Biochemist: An aspartate is the lone loop residue in an otherwise helical site on our target, a response regulator from Rhodoblastus.

The target sequence is: MTDRTPACLTRLLVVDDDLIQRRLVAKIAAQVNHQVTEADSVAAAEAVLARAAQTGAPIDCVTVDLGLGDGLGADVLHLIADHCPQAQVLLVTGASGRPLQDTLQVARETRLEIHDVFIKPVDLVALRASLWRAREVLWAKRDAP

The starting 66-residue minibinder is: QTVRQARRQVQEARRIIRDLERRKKKARGELKAEYRALLVVMRSILKEAQGGLVRAKRRAARNGDD

The two are predicted to dock like this:
């Protein structure tokens, strides 16, 4: 860190159709210095991801609620793979076991990096710490020779 | 957004605040400070949800008023 240079913000997209949870995750992410955009649907997420890639500033980190509908959370994983395959991904889900394992298999097949997984109800202190560490991972990648 | 949906959102925000207050009461040191900061965030979100409820009630009144 130089004497005079502010830290660069990481670009984070929150994808969640639940208003309260989405705004909570977004505000927590902003507190740990992510530049946050919100999407409440697969279609809204696609618009953000595609625009960011087209402008040369792809999304660095995505939080995805897998309960967007009938498997629509997995559709977001495919969009990430298409538009920002190097992004850190955090999954939020109401289910464990086989549905989560199937989703993790999609992430593996699309070669996405899953930074963390949260089972609802989300431990908000742990979420904040995880978002902070996601920023550290992204910074380490930018500093690698 | 319907009035019923907006009321559920306000109720959800209030439930989260109650849970955080309970956790803050049991916490000490830096963890207590973290819960305090989360409550500031949640009070902001509650205010947003309450505004949403006001707007939903106004829309419903326009549709039903003479």
């Amino acid at each position: 860190m130089t004497d005079r240079t502010p830290a660069c913000l990481t670009r984070l997209l929150v994808v969640d159709d639940d208003l309260i949870q989405r705004r909570l995750v977004a505000k927590i992410a902003a507190q740990v210095n992510h530049q946050v955009t919100e999407a409440d649907s697969v279609a809204a997420a696609e618009a953000v991801l595609a625009r960011a890639a087209q402008t040369g500033a792809p999304i660095d980190c995505v939080t995805v609620d897998l309960g967007l509908g009938d498997g629509l959370g997995a559709d977001v994983l495919h969009l990430i793979a298409d538009h920002c395959p190097q992004a850190q991904v955090l999954l939020v889900t109401g289910a464990s076991g086989r549905p989560l394992q199937d989703t993790l298999q999609v992430a593996r097949e699309t070669r996405l990096e899953i930074h963390d997984v949260f089972i609802k109800p989300v431990d908000l202190v742990a979420l904040r710490a995880s978002l902070w560490r996601a920023r550290e991972v992204l910074w380490a990648k930018r500093d690698a020779p | 957004q319907t009035v019923r949906q907006a009321r559920r959102q306000v109720q959800e925000a209030r439930r989260i605040i109650r849970d955080l207050e309970r956790r803050k009461k049991k916490a000490r040191g830096e963890l207590k400070a973290e819960y305090r900061a989360l409550l500031v965030v949640m009070r902001s979100i509650l205010k947003e949800a309450q505004g949403g409820l006001v707007r939903a009630k106004r829309r419903a009144a326009r549709n039903g008023d003479d």

Structural biologist: Two binder helices face that site. Every structure and effect here is a model's prediction, plausible but never measured.

Biochemist: Do Q9N and V41A leave the binder's affinity intact?

Structural biologist: Predicted affinity actually increases. Both smaller side chains keep their contacts, N9 with target L19 and I20, A41 with target K27. The binder gains hydrogen bonds from S44 to target K27 and from the A37 backbone to target Q31, perhaps because alanine lets the second helix settle closer. This becomes the parent sequence.

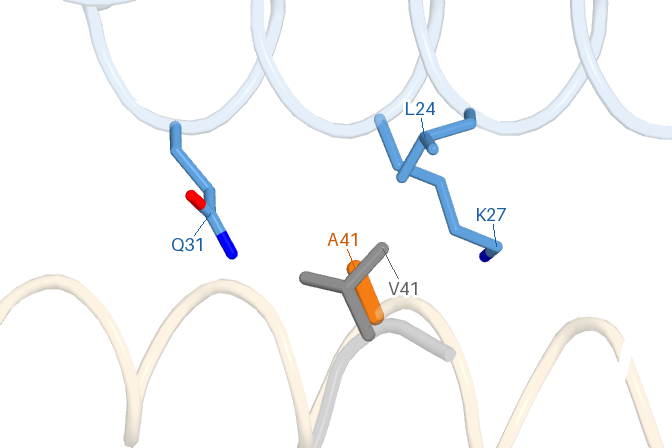
V41A beside target L24, K27 and Q31, with the old side chain gray, the new one orange and the target's residues blue. Throughout, dashed lines are the polar contacts of just the one model drawn; only those that persist from model to model count as bonds in the text.

Biochemist: Do L20F and E48N sacrifice binding strength?

Structural biologist: Yes, a great deal in the model. F20 adds target L24 to its contact with L124, but neutral N48 loses glutamate's salt bridges to target R23 and K27, and the binder's S44 hydrogen bond goes too. The lost charge pairing is a likely cause. The parent sequence stays.

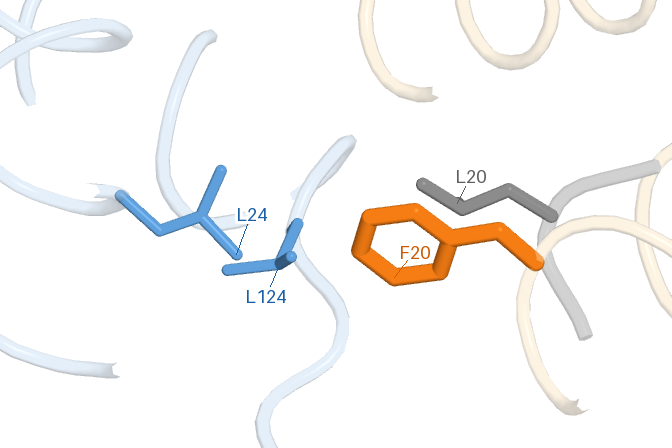
L20F with target L24 and L124.

Biochemist: What consequence do E12D, A13L, L31Y and E34Y have?

Structural biologist: Predicted binding becomes far weaker, with no reliable placement of the binder. In the parent sequence, positions 12 and 13 lie by target I20, and 31 and 34 rest on target V125. Three larger side chains may crowd these spots, but I cannot single one out.

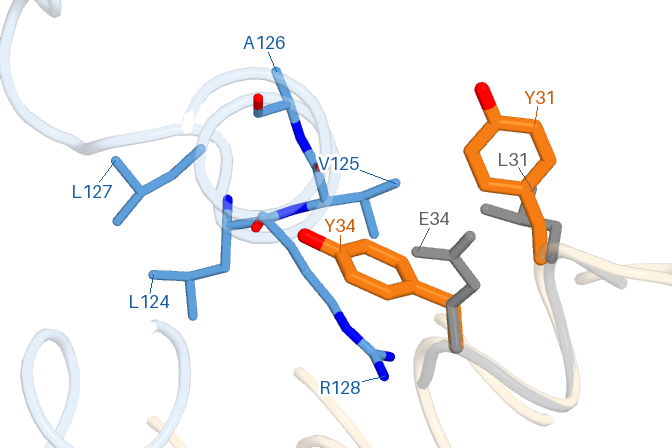
E34Y and L31Y laid onto the earlier design's pose, near target L124, V125 and R128.

Biochemist: Do L38D and I45M leave affinity intact?

Structural biologist: Yes, predicted affinity is about the same. D38 gives up target I28, keeps L124 and forms a salt bridge with R128. M45 keeps target I20, R23 and L24 but leaves K27. Elsewhere, new contacts with target L24, P121 and D123 may offset lost polar bonds to K27 and Q31. Neither edit is kept.

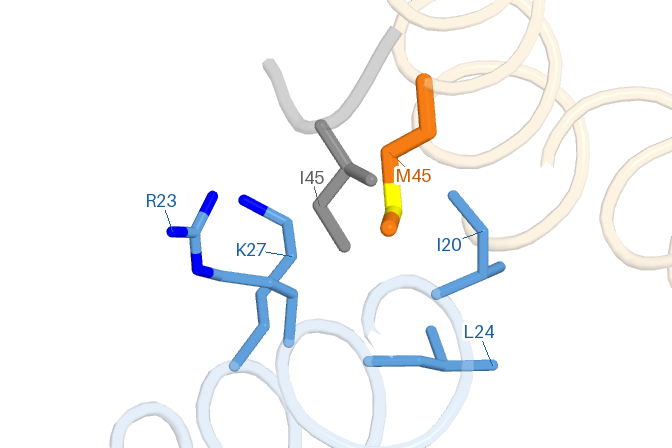
I45M among target I20, R23, L24 and K27.

Biochemist: Do L20E and A41I sacrifice strength?

Structural biologist: Yes, predicted strength falls. E20 still touches target L124 and hydrogen-bonds to its backbone, but brings negative charge near target D123. I41 still meets target K27, yet both hydrogen bonds from the first step vanish. Repulsion, bulk or both could explain it.

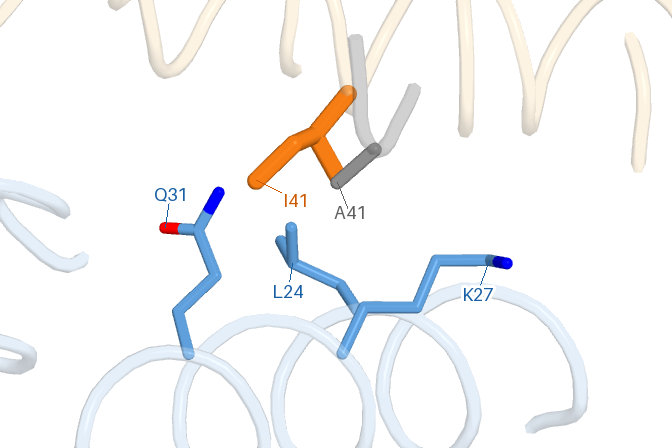
A41I beside target L24, K27 and Q31.

Biochemist: What do L31P, Y35W, A37N and E48W do to binding?

Structural biologist: It is predicted to become much weaker. P31 lets go of target V125, and proline can disrupt a helix. W35 retains V125, and N37 retains the backbone bond to target Q31. W48 lies against target L19 and R23, but cannot replace the salt bridges.

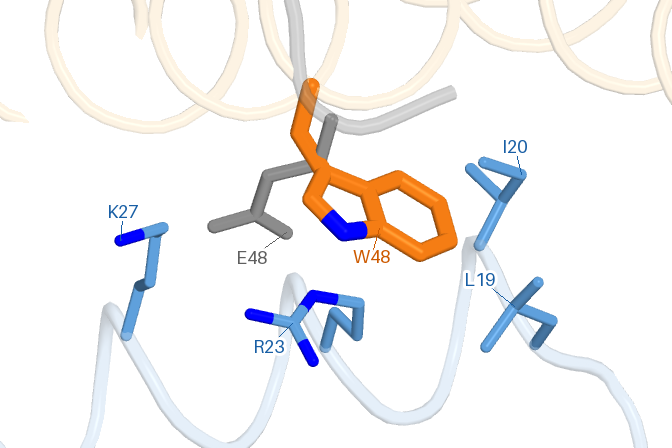
E48W with target L19, I20, R23 and K27.

Biochemist: Does affinity survive N9I, L20Y, I45V and E48K?

Structural biologist: No, predicted affinity drops sharply, and the binder has no dependable position. The replaced residues touched target L19, I20, R23, L24, K27 and L124. I suspect K48, which would put positive charge beside target R23 and K27, though four edits share the result.

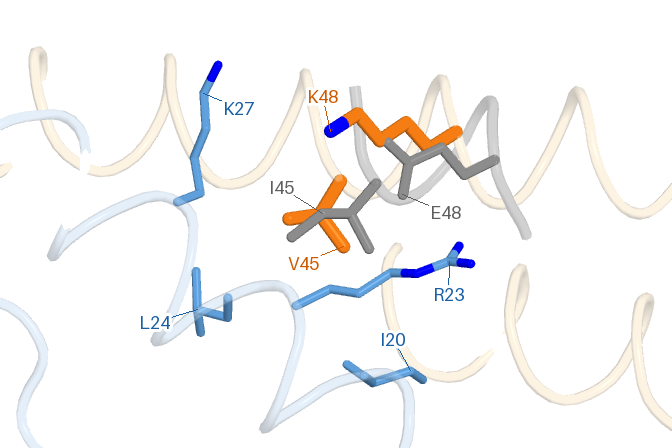
I45V and E48K with target I20, R23, L24 and K27.

Biochemist: Do Q1W, A37K, L38V and I45D cost strength?

Structural biologist: Yes, heavily in the prediction, again without a trustworthy complex. Binder Q1 only grazed target L19, and A37 bonded to target Q31 through its backbone. V38 shortens the side chain that reached target I28 and L124, while D45 would press a charge against target I20 and L24, which is probably costly.

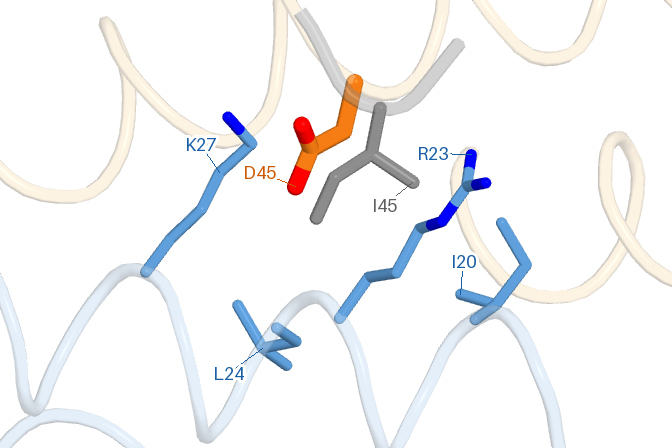
I45D among target I20, R23, L24 and K27.

Biochemist: What follows from E12Q, A37L, I45V and G51A?

Structural biologist: Predicted binding becomes stronger. Binder E12 sat near a like charge, the target's loop aspartate D18. Neutral Q12 hydrogen-bonds to it and still touches target I20, a plausible source of the gain. L37 keeps the backbone bond to target Q31, and V45 keeps all of isoleucine's partners. A51 makes no lasting contact but may steady the helix. Binder A13 settles onto target I20, while A41 eases off target K27. All four edits enter the parent sequence.

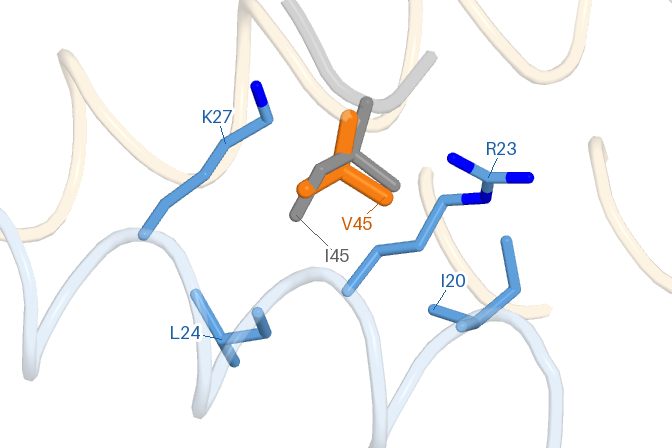
I45V among target I20, R23, L24 and K27.

Biochemist: Do A13D and L37I leave affinity intact?

Structural biologist: No, computed affinity plunges, and no convincing complex forms. D13 would place a charge against the target's nonpolar I20. Isoleucine's branching might also disturb the backbone bond from position 37 to target Q31.

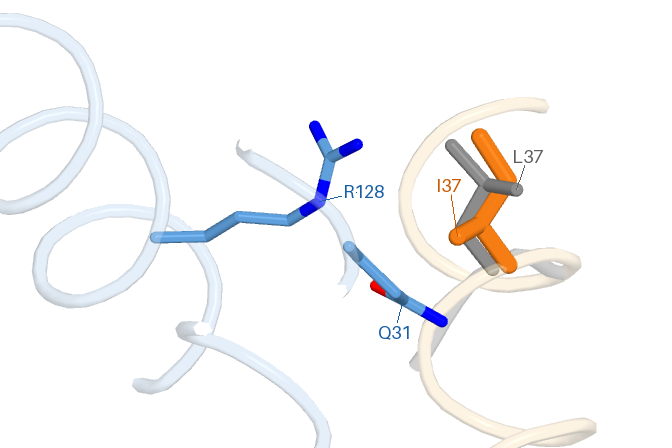
L37I laid onto the earlier design's pose, near target Q31 and R128.

Biochemist: Do E34P and M42I sacrifice strength?

Structural biologist: No, predicted strength is roughly preserved. P34 stays on target V125 but loses glutamate's salt bridge to target R128, so that bridge seems dispensable. I42 meets target L24 as methionine did. Binder I16 gains that leucine too, while binder A13 and L31 lose their contacts. The parent sequence stays.

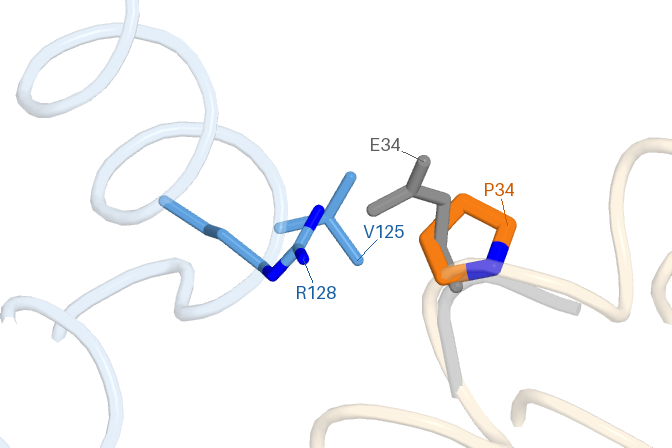
E34P beside target V125 and R128.

Biochemist: How do L20F, L31F, E34F and A41M affect binding?

Structural biologist: It weakens in the model. F20 adds target L24, F31 keeps target V125, F34 spans target L124, V125 and R128, and M41 presses on target L24, K27, I28 and Q31. But the R128 salt bridge and the backbone bond to Q31 disappear. Extra bulk may spoil the fit even as it adds contact.

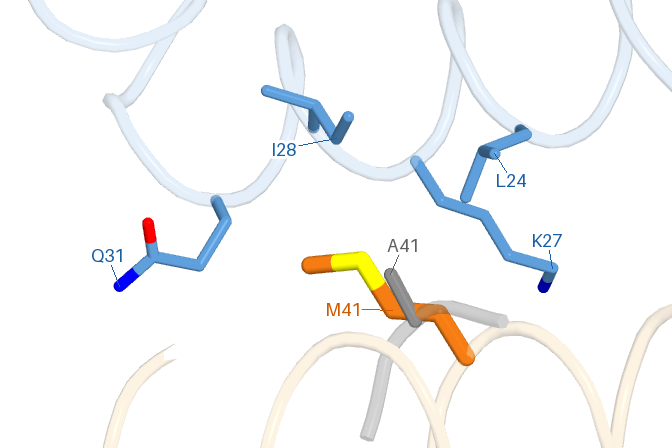
A41M with target L24, K27, I28 and Q31.

Biochemist: Is affinity intact after Y35F and L38A?

Structural biologist: No, predicted affinity drops. F35 touches target V125 as tyrosine did, but A38 keeps only target L124, losing I28 and V125. It probably leaves a gap in this hydrophobic patch, with no salt bridge to compensate as D38 had.

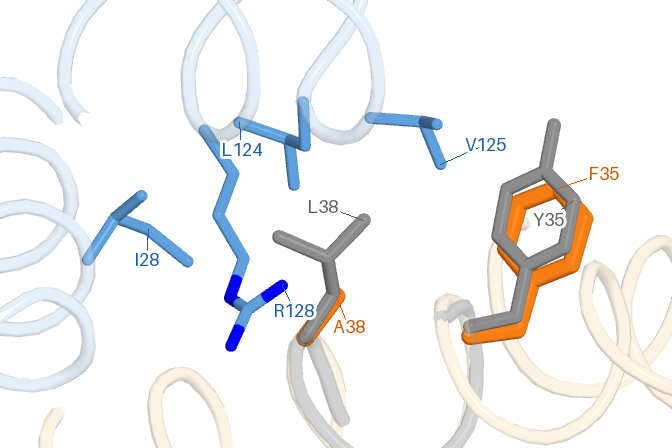
L38A and Y35F with target I28, L124, V125 and R128.

Biochemist: Do A13G and L38I give up strength?

Structural biologist: No, modelled strength is about level. I38 reaches target I28, L124 and V125 just as leucine does. G13 loses target I20, apparently at little cost. Neither is carried forward.

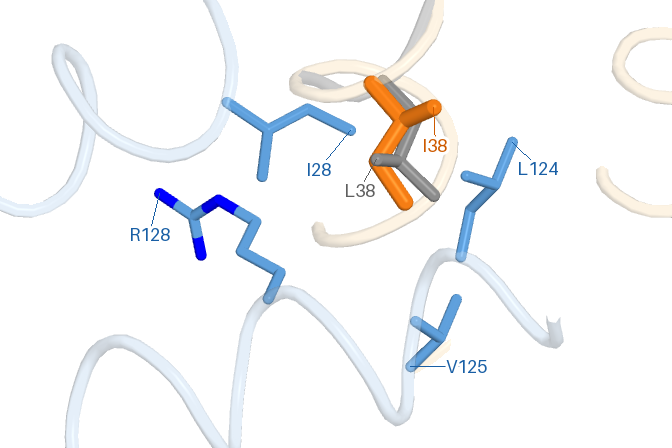
L38I with target I28, L124, V125 and R128.

Biochemist: What consequence do N9Q, I16Y, L37F and A41V have?

Structural biologist: Predicted binding becomes far weaker. Q9 adds target L19, and Y16 leans on target I20, L24 and L124, which isoleucine only brushed. V41 meets target K27. F37 lies against target Q31 and R128, but without the backbone bond, and binder V45 loses target L24. The larger residues may wedge the helices away, and the first step is undone as well.

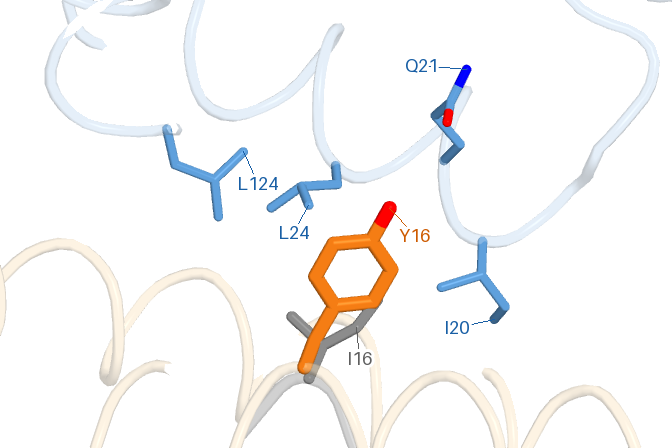
I16Y with target I20, Q21, L24 and L124.

Biochemist: Do L37V and M42L leave affinity intact?

Structural biologist: Yes, predicted affinity hardly moves. V37 keeps the backbone bond to target Q31, L42 keeps target L24, and binder L38 picks up target R128. Valine branches like isoleucine, so A13D now looks the likelier cause of the loss with L37I. The parent sequence stays.

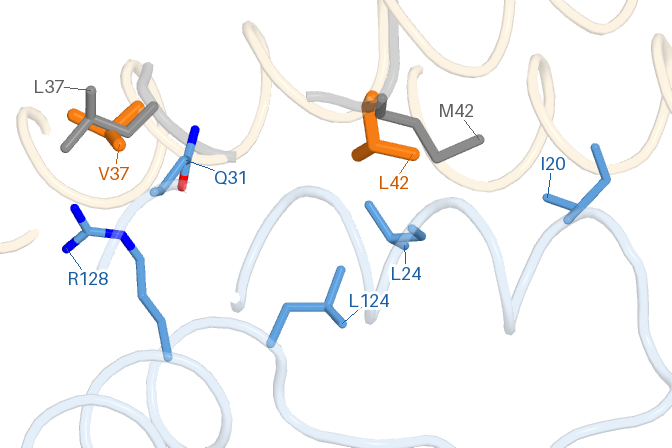
L37V and M42L with target I20, L24, Q31, L124 and R128.

Biochemist: Do A41K and A49V sacrifice strength?

Structural biologist: Yes, severely in the prediction, leaving no credible bound arrangement. Both alanines only skimmed the target, A41 near L24, K27, I28 and Q31, and A49 near I20. The replacements may not fit, and K41 could repel target K27.

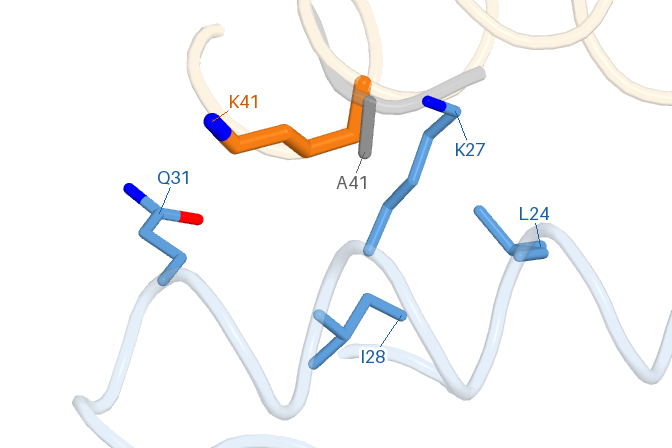
A41K with target L24, K27, I28 and Q31.

Biochemist: Which design comes out best?

Structural biologist: The one carrying Q9N, E12Q, A37L, V41A, I45V and G51A. It is predicted to bind far better than the start, with a confidently modelled interface.

Its sequence is: QTVRQARRNVQQARRIIRDLERRKKKARGELKAEYRLLLVAMRSVLKEAQAGLVRAKRRAARNGDD

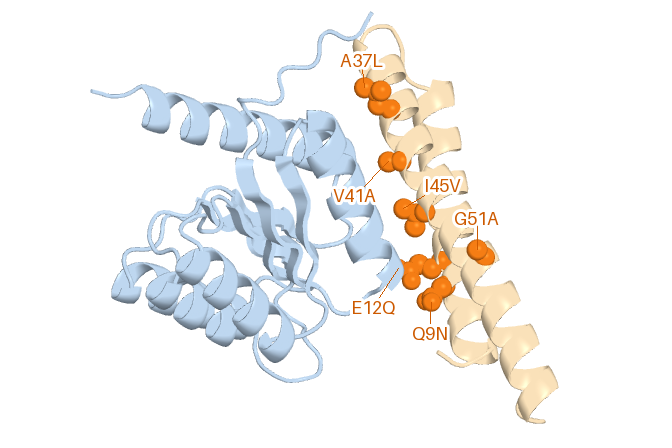
The final complex, with the target pale blue, the binder pale orange and side chains that differ from the start as orange spheres.

Biochemist: What does this target want from a binder?

Structural biologist: The predictions favor medium-sized hydrophobic residues along the second helix: leucine or isoleucine at 38 against target I28, L124 and V125, methionine, leucine or isoleucine at 42 against target L24, and valine or isoleucine at 45 against target I20 and L24. Binder L20 covers target L124, while binder L31 and Y35 cover V125.

Around that core, they favor glutamate at 48 for target R23 and K27, serine at 44 for K27, glutamine at 12 for target D18, and a backbone at 37 that can reach target Q31. Positions 13 and 41 seem best kept small.

Since edits always came in groups, the warnings are inferences: avoid replacing E48, putting acids at 13, 20 or 45, shrinking 38 to alanine, or adding bulk simply to touch more of the target.